The target is an ACB domain-containing protein.

Target sequence: MTDQETEFKRAQEYIQKAPSNGDTSNEDKLKYYAYYKQATEGPATGKRPGVFDLVARYKYDAWAKLGKLSKEEAMAGYVKTLEQSAPEWRKYFEQTTSKL

Starting nanobody, numbered sequentially rather than by an antibody scheme: EVQLLESGGGLVQPGGSLRLSCAASGFTLSKYAMSWVRQAPGKGPEWVSGIMDGNDETYYADSVKGRFTISRDNSKNTLYLQMNSLRAEDTAVYYCARQSSLLSDENYTYRGQGTLVTVSS

Folding the sequences together gives this model.
């Protein structure tokens, strides 16, 4: 696993598990979703969701707007989005790793 | 299992009122954004109203603003749509639908079987 992939997976874990992440804006949640999908599945495929689930539709559109962004660029975008909203997010893992 | 069950539809005259209910089971309704979608005979589905998780902000299609009110009772795990000043063009099957979570990868659309509202003199 590359250093970039490690950083990306740590950012995902932070988003899912850190106690302070519940205040993430809907705009940032869409960015995290889109970059995650691009990083793991590549450019958007499949059918755009209908009006029964507008959130799914917004998620698809955010993913589709990334176009042909590379896996590596998507991983970087995910981490950059987190750095902008939680600049000290890496400290969560420093406390975890200091326990031997 | 996730289930949504709409009720409260029926026949009403123009200008009348109806209150639709959507009983949710298998999940906590307040943790999800929810919406009402309607489908008139021979037409595609039309989003009507939504309520956000967390802050309970409400949203409405222009065609129903000022006449319809979405709400929920979290103690009963039930979503509501109060429909006032009904018009013939409101005639449709009304569905409630759970919106996807922004951070979830799930692709399945959760909705009920619908309840018919007919507005006719």
């Amino acid at each position: 696993m590359t250093d970039q992939e490690t950083e990306f997976k740590r950012a995902q874990e932070y988003i899912q598990k850190a106690p302070s992440n519940g205040d993430t804006s809907n705009e940032d949640k869409l960015k995290y979703y889109a970059y995650y999908k691009q990083a793991t599945e590549g450019p958007a495929t499949g059918k755009r969701p209908g009006v029964f689930d507008l959130v799914a539709r917004y998620k698809y559109d955010a993913w589709a707007k990334l176009g042909k962004l590379s896996k590596e660029e998507a991983m970087a975008g995910y981490v950059k989005t987190l750095e902008q909203s939680a600049p000290e997010w890496r400290k969560y893992f420093e406390q975890t790793t200091s326990k031997l | 299992e996730v289930q949504l069950l709409e009720s409260g539809g029926g026949l009403v005259q123009p200008g009348g009122s109806l209150r639709l209910s959507c009983a949710a089971s298998g999940f906590t309704l307040s943790k999800y954004a929810m919406s009402w979608v309607r489908q008139a005979p021979g037409k595609g589905p039309e989003w009507v109203s939504g309520i956000m998780d967390g802050n309970d902000e409400t949203y409405y299609a222009d065609s129903v603003k000022g006449r319809f009110t979405i709400s929920r009772d979290n103690s009963k795990n039930t979503l509501y749509l109060q429909m006032n000043s009904l018009r013939a063009e409101d005639t449709a099957v009304y569905y409630c639908a759970r919106q996807s979570s922004l951070l979830s990868d799930e692709n399945y659309t959760y909705r009920g079987q619908g309840t018919l509202v007919t507005v006719s003199s």

Structures and outcomes alike are computed here: a prediction, not an assay, settles each answer.

## Round 1: Q99H and L102M

Q: Would a binder with Q99H and L102M, both in its CDR3 loop, be predicted to bind better or worse than the starting design?

A: Far worse. In the starting design, binder Q99 hydrogen-bonds to the backbone of target F52 and L54, while binder L102 rests against target N26, K29, L30, V55 and K59. The variant cannot be placed reliably on the target, and neither swap can be blamed alone. The starting design remains the template, meaning the best design so far.

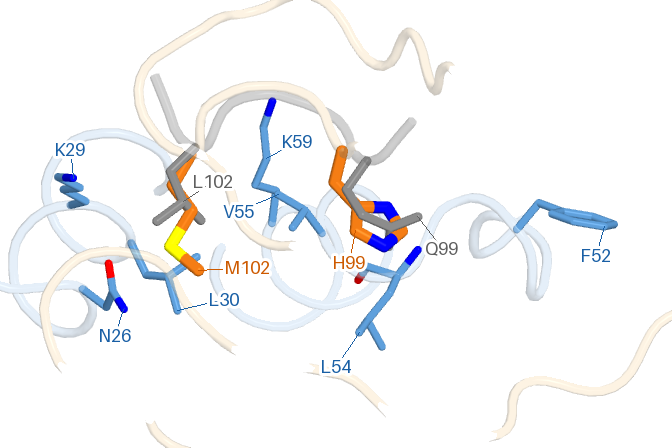
Binder swaps Q99H and L102M, with old side chains gray, new ones orange, and target N26, K29, L30, F52, L54, V55 and K59 blue. Each close-up shows one of several predicted models, with close polar atoms joined by dashes; some don't hold up in repeat predictions, and the text doesn't count them.

## Round 2: Q99Y and L102Q

Q: What is the expected binding outcome of Q99Y with L102Q?

A: Probably greatly diminished binding. A bulky ring replaces the binder's hydrogen-bonding glutamine, and a polar amide replaces its hydrophobic leucine. Either could disturb the fit, but no trustworthy arrangement emerges to show how. We keep the template.

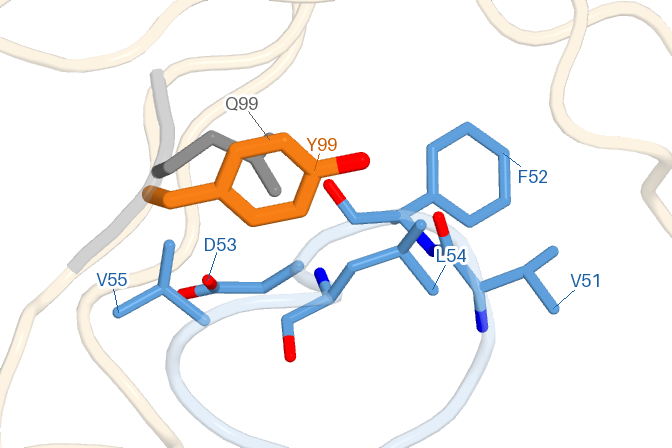
Binder Q99Y, with the variant laid onto the earlier design's pose beside target V51, F52, D53, L54 and V55.

## Round 3: Y108V

Q: True or false: Y108V, in CDR3, would cost the binder some predicted binding.

A: False; it is predicted to gain. The tyrosine has no consistent partner, and valine only grazes target D53. The larger changes are next door: binder N107 now meets target A56 and hydrogen-bonds to K59, and binder T109 bonds to target D53. Meanwhile, binder S100 leaves target A56, and binder D105 loses its packing and salt bridge with target K37. The smaller residue may let the loop settle differently. Y108V joins the template.

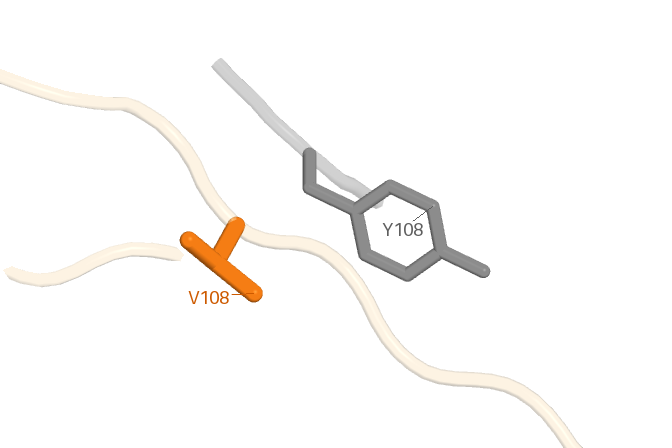
The binder's Y108V swap in close-up.

## Round 4: A97S

Q: Should we expect A97S, at the start of CDR3, to bind better or worse than the template?

A: Neither; about the same. Serine keeps alanine's contact with target F52 and adds a hydrogen bond to its backbone. That bond may only repay the cost of taking a hydroxyl out of water. The template keeps alanine.

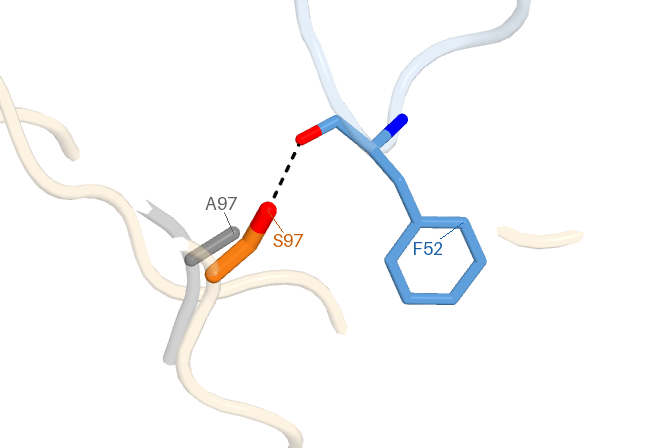
Binder A97S beside target F52.

## Round 5: Q99L

Q: What is Q99L expected to do to binding?

A: Probably diminish it. Leucine still lies against target D53 and V55, but cannot make glutamine's hydrogen bonds to the backbone of target F52 and L54. Binder A97 and T109 also lose contact with target F52. This suggests that the amide holds this stretch of target in place against the binder. Glutamine stays.

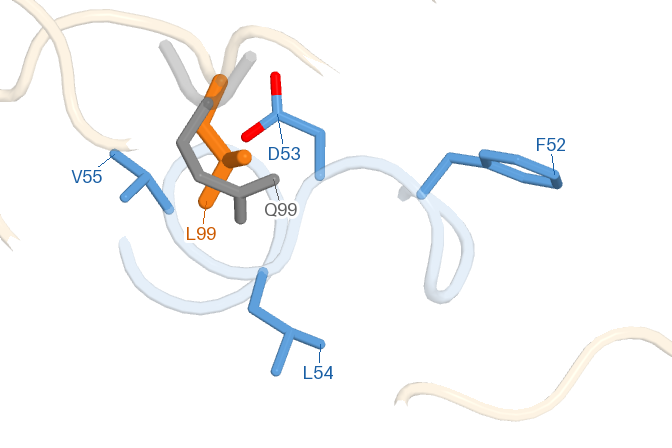
Binder Q99L with target F52, D53, L54 and V55.

## Round 6: R98W and E106H

Q: True or false: the CDR3 swaps R98W and E106H would reduce predicted binding.

A: True, and the predicted loss is large. Binder R98 only brushes target D53, as binder E106 does target K59, so direct contacts do little to explain it. The variant has no dependable placement. Perhaps one or both charged residues support the loop's shape; the template retains both.

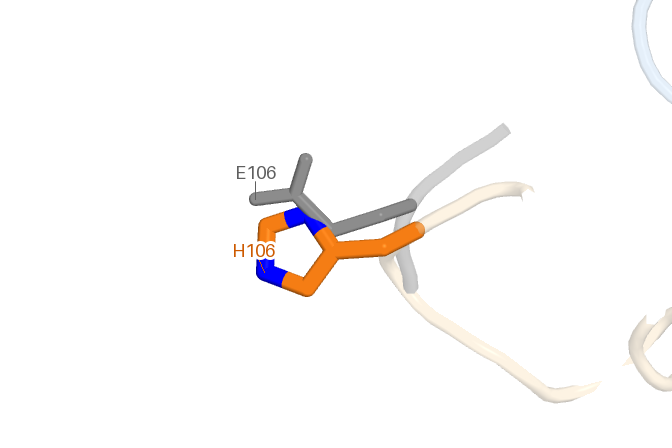
The binder's E106H swap in close-up.

## Round 7: N107S and T109A

Q: Would N107S with T109A be predicted to bind better or worse than the template?

A: Worse. Binder N107 touches target A56 and bonds to K59, while binder T109 touches target F52 and bonds to D53. Neither shorter replacement holds a lasting contact. Binder S100 returns to target A56, and binder D105 regains its salt bridge to target K37, though near the like-charged E41. We cannot divide the loss between the swaps, and neither is kept.

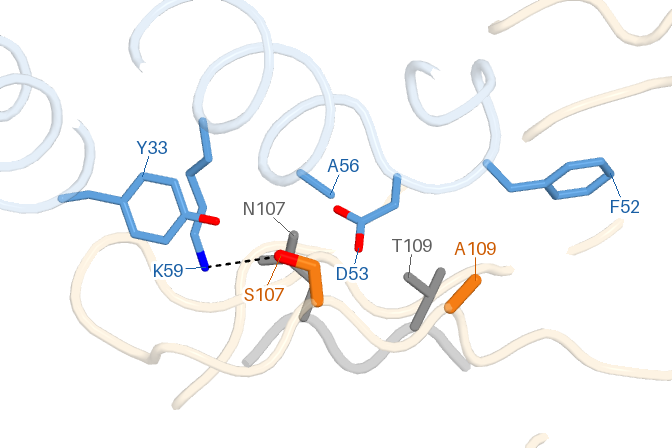
Binder N107S and T109A with target Y33, F52, D53, A56 and K59.

## Round 8: L102Q

Q: What binding outcome should we expect from L102Q alone?

A: Probably diminished binding. Leucine touches target N26, K29, L30, V55 and K59, whereas glutamine retains only K29. Target L30, V55 and the carbon stems of the lysines offer a largely nonpolar surface, which plausibly suits an amide poorly. The template is unchanged.

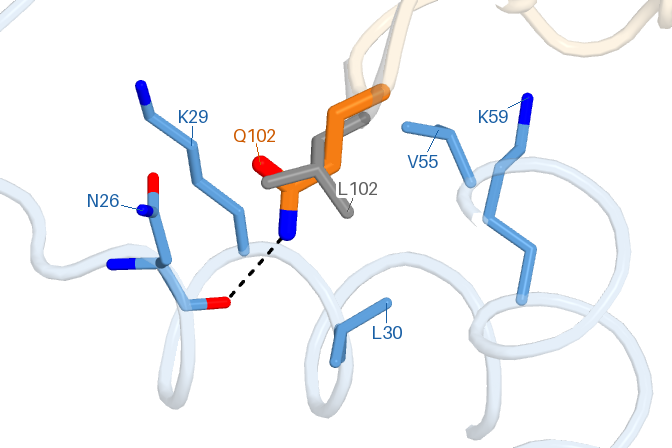
Binder L102Q among target N26, K29, L30, V55 and K59.

## Round 9: S101Q

Q: True or false: S101Q, in CDR3, would give up some computed binding.

A: False; computed binding improves. Both residues hydrogen-bond to target K59 through their own backbone. Elsewhere, binder D105 recovers its salt bridge with target K37 while approaching the negative E41, and binder L102 slips off target K59. These mixed changes offer no clear explanation. S101Q joins Y108V in the template.

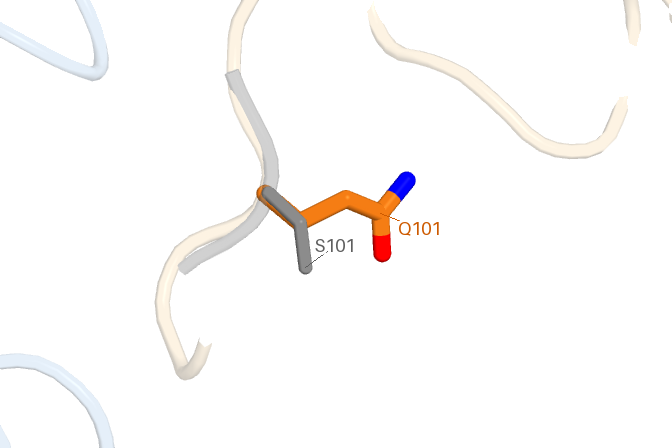
The binder's S101Q swap in close-up.

## Round 10: L102Y and S104K

Q: Would the variant with L102Y and S104K be expected to bind better or worse than the template?

A: Better. Tyrosine meets the same target residues as leucine: N26, K29, L30 and V55. Lysine, two places along CDR3, preserves serine's backbone bond to target K59. The broader ring may cover its patch more fully, but the partners are unchanged and the swaps arrive together, so neither earns sole credit. Both enter the template.

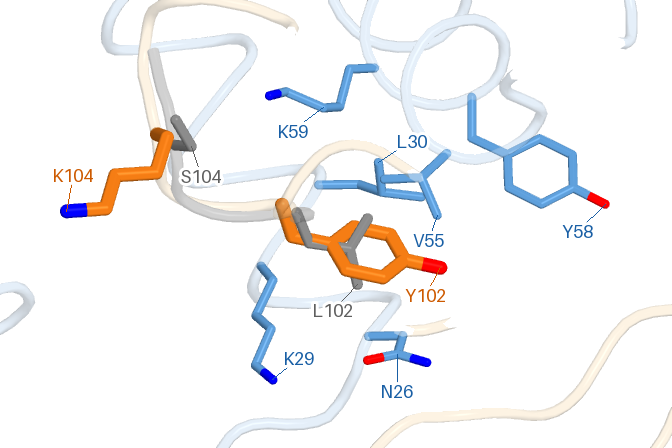
Binder L102Y and S104K with target N26, K29, L30, V55, Y58 and K59.

## Round 11: Q101S

Q: What is the expected outcome of Q101S, which returns this position to serine?

A: Probably diminished binding. The backbone bond to target K59 survives, so the contacts do not explain the difference. Still, glutamine now outranks serine in two sequence backgrounds, perhaps through an effect on loop conformation. It stays in the template.

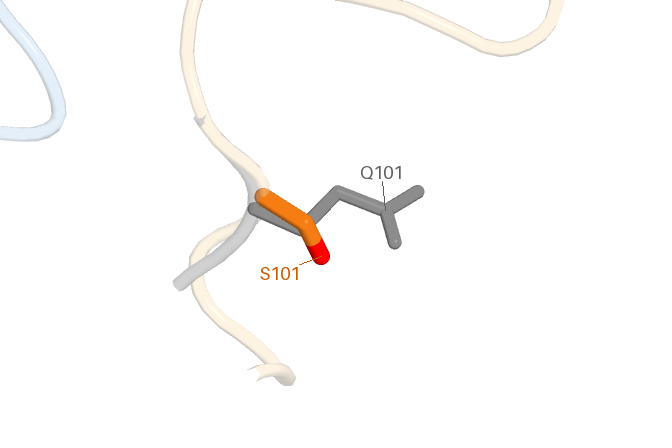
The binder's Q101S swap in close-up.

## Round 12: Q99E and Y102I

Q: True or false: Q99E with Y102I would cost the binder some predicted binding.

A: True, predicted binding is lost. Glutamate trades glutamine's bonds to the backbone of target F52 and L54 for one to that of V55, and sets a negative charge beside target D53. Isoleucine keeps target N26, K29 and L30 but misses V55, and binder A97 parts from target F52. Repulsion and reduced packing could each contribute. Neither swap is carried forward.

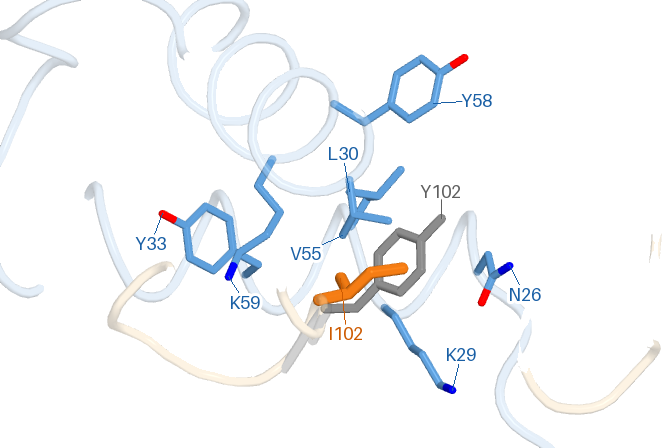
Binder Y102I with target N26, K29, L30, Y33, V55, Y58 and K59.

## Round 13: L103Y and N107M

Q: Would L103Y with N107M be predicted to bind better or worse than the template?

A: Worse. At binder position 103, tyrosine lies against target I15 and K29, as leucine does. Methionine reaches target Y33, A56 and Y60 but lacks asparagine's bond to K59. Binder S100 gains target V55 and A56, while binder D105 loses target Y36 and binder T109 loses target D53. New contacts thus need not improve a design, though the responsible swap is unclear. The template stands.

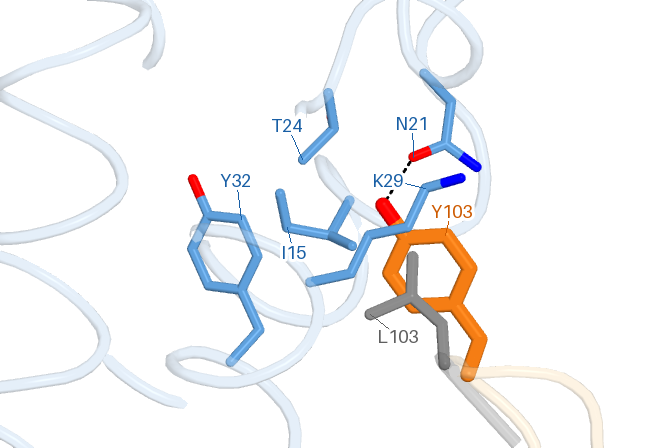
Binder L103Y with target I15, N21, T24, K29 and Y32.

## Round 14: N107T

Q: What is N107T expected to do to binding?

A: Probably leave it unchanged. Threonine gives up asparagine's contacts with target A56 and K59, and binder T109 lets go of target F52 and D53. In exchange, binder S100 settles against target V55 and A56, and binder D105 against target K37. The loop seems to have another, comparably good arrangement. We keep asparagine.

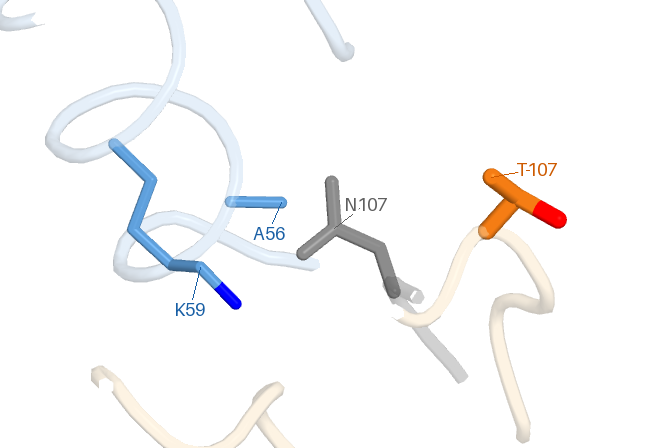
Binder N107T near target A56 and K59.

## Round 15: K104V

Q: True or false: K104V would weaken modelled binding.

A: False; modelled binding is retained. Valine makes the same backbone hydrogen bond to target K59, so lysine's charge and length appear dispensable. This hints that tyrosine drove the gain in round 10, although lysine and valine might both simply outdo serine. The template keeps lysine.

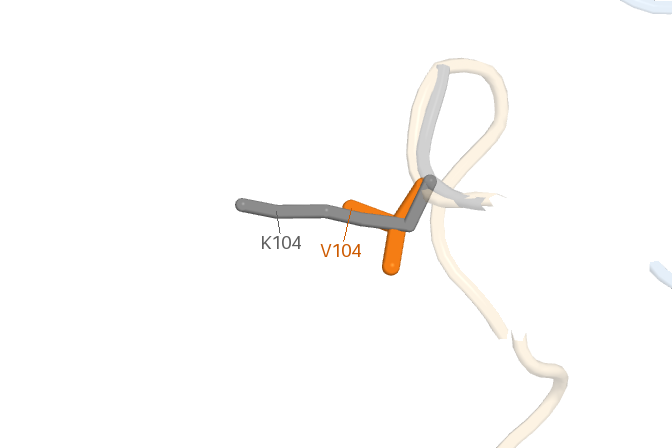
The binder's K104V swap in close-up.

## Round 16: N107Q

Q: Should we expect N107Q to bind better or worse than the template?

A: Neither; about the same. The longer amide loses touch with target A56 and K59, and binder T109 loses its packing against target F52 and its bond to D53. Binder S100 picks up target A56, while binder D105 shifts its packing from target Y36 to K37. Again the neighbours may compensate, and the template stays as it is.

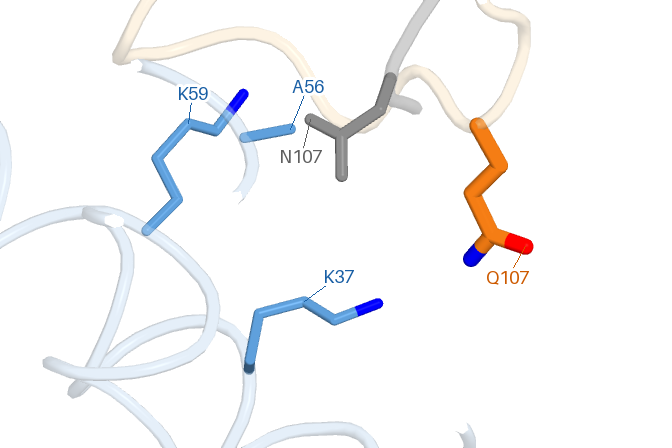
Binder N107Q with target K37, A56 and K59.

## What the target wants

The best design carries S101Q, L102Y, S104K and Y108V. It ranks far above the start, with a confidently predicted interface.

Its sequence: EVQLLESGGGLVQPGGSLRLSCAASGFTLSKYAMSWVRQAPGKGPEWVSGIMDGNDETYYADSVKGRFTISRDNSKNTLYLQMNSLRAEDTAVYYCARQSQYLKDENVTYRGQGTLVTVSS

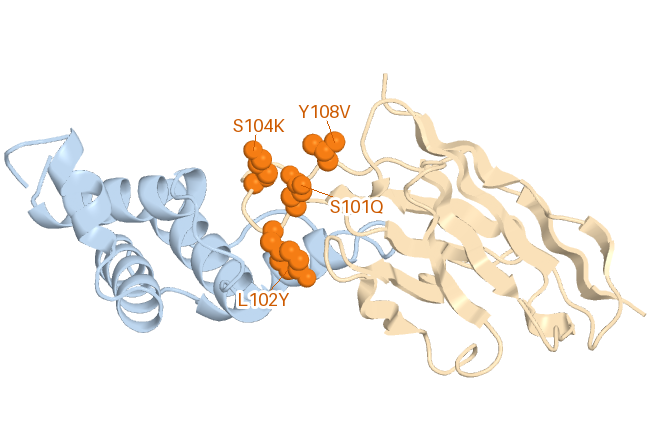
The whole final complex, with the target pale blue, the binder pale orange and side chains that differ from the start as orange spheres.

The predictions favor a binder that covers the target's hydrophobic V51, F52 and L54. Here the framework supplies V37, P45, W47, Y95 and R111, joined by a small residue, alanine or serine, at CDR3 position 97. Alongside, they favor glutamine at binder position 99 to hydrogen-bond to the target backbone, with binder S100 bonding to target D53.

For the target patch of N26, K29, L30 and V55, they favor a large, mostly nonpolar side chain at binder position 102, tyrosine in the best design, with binder L103 against target I15 and K29. Binder positions 101 and 104 hold target K59 through their backbones: glutamine beats serine at 101, while lysine or valine serves at 104. Valine is preferred to tyrosine at binder position 108, and 107 accepts asparagine, threonine or glutamine.

The predictions argue against leucine at binder position 99 and glutamine at 102. With less certainty, because the swaps come in pairs, they also discourage an aromatic or acidic residue at 99, shortening binder N107 and T109 together, and combining L103Y with N107M. Finally, they warn against R98W with E106H, even though the original residues hardly reach the target.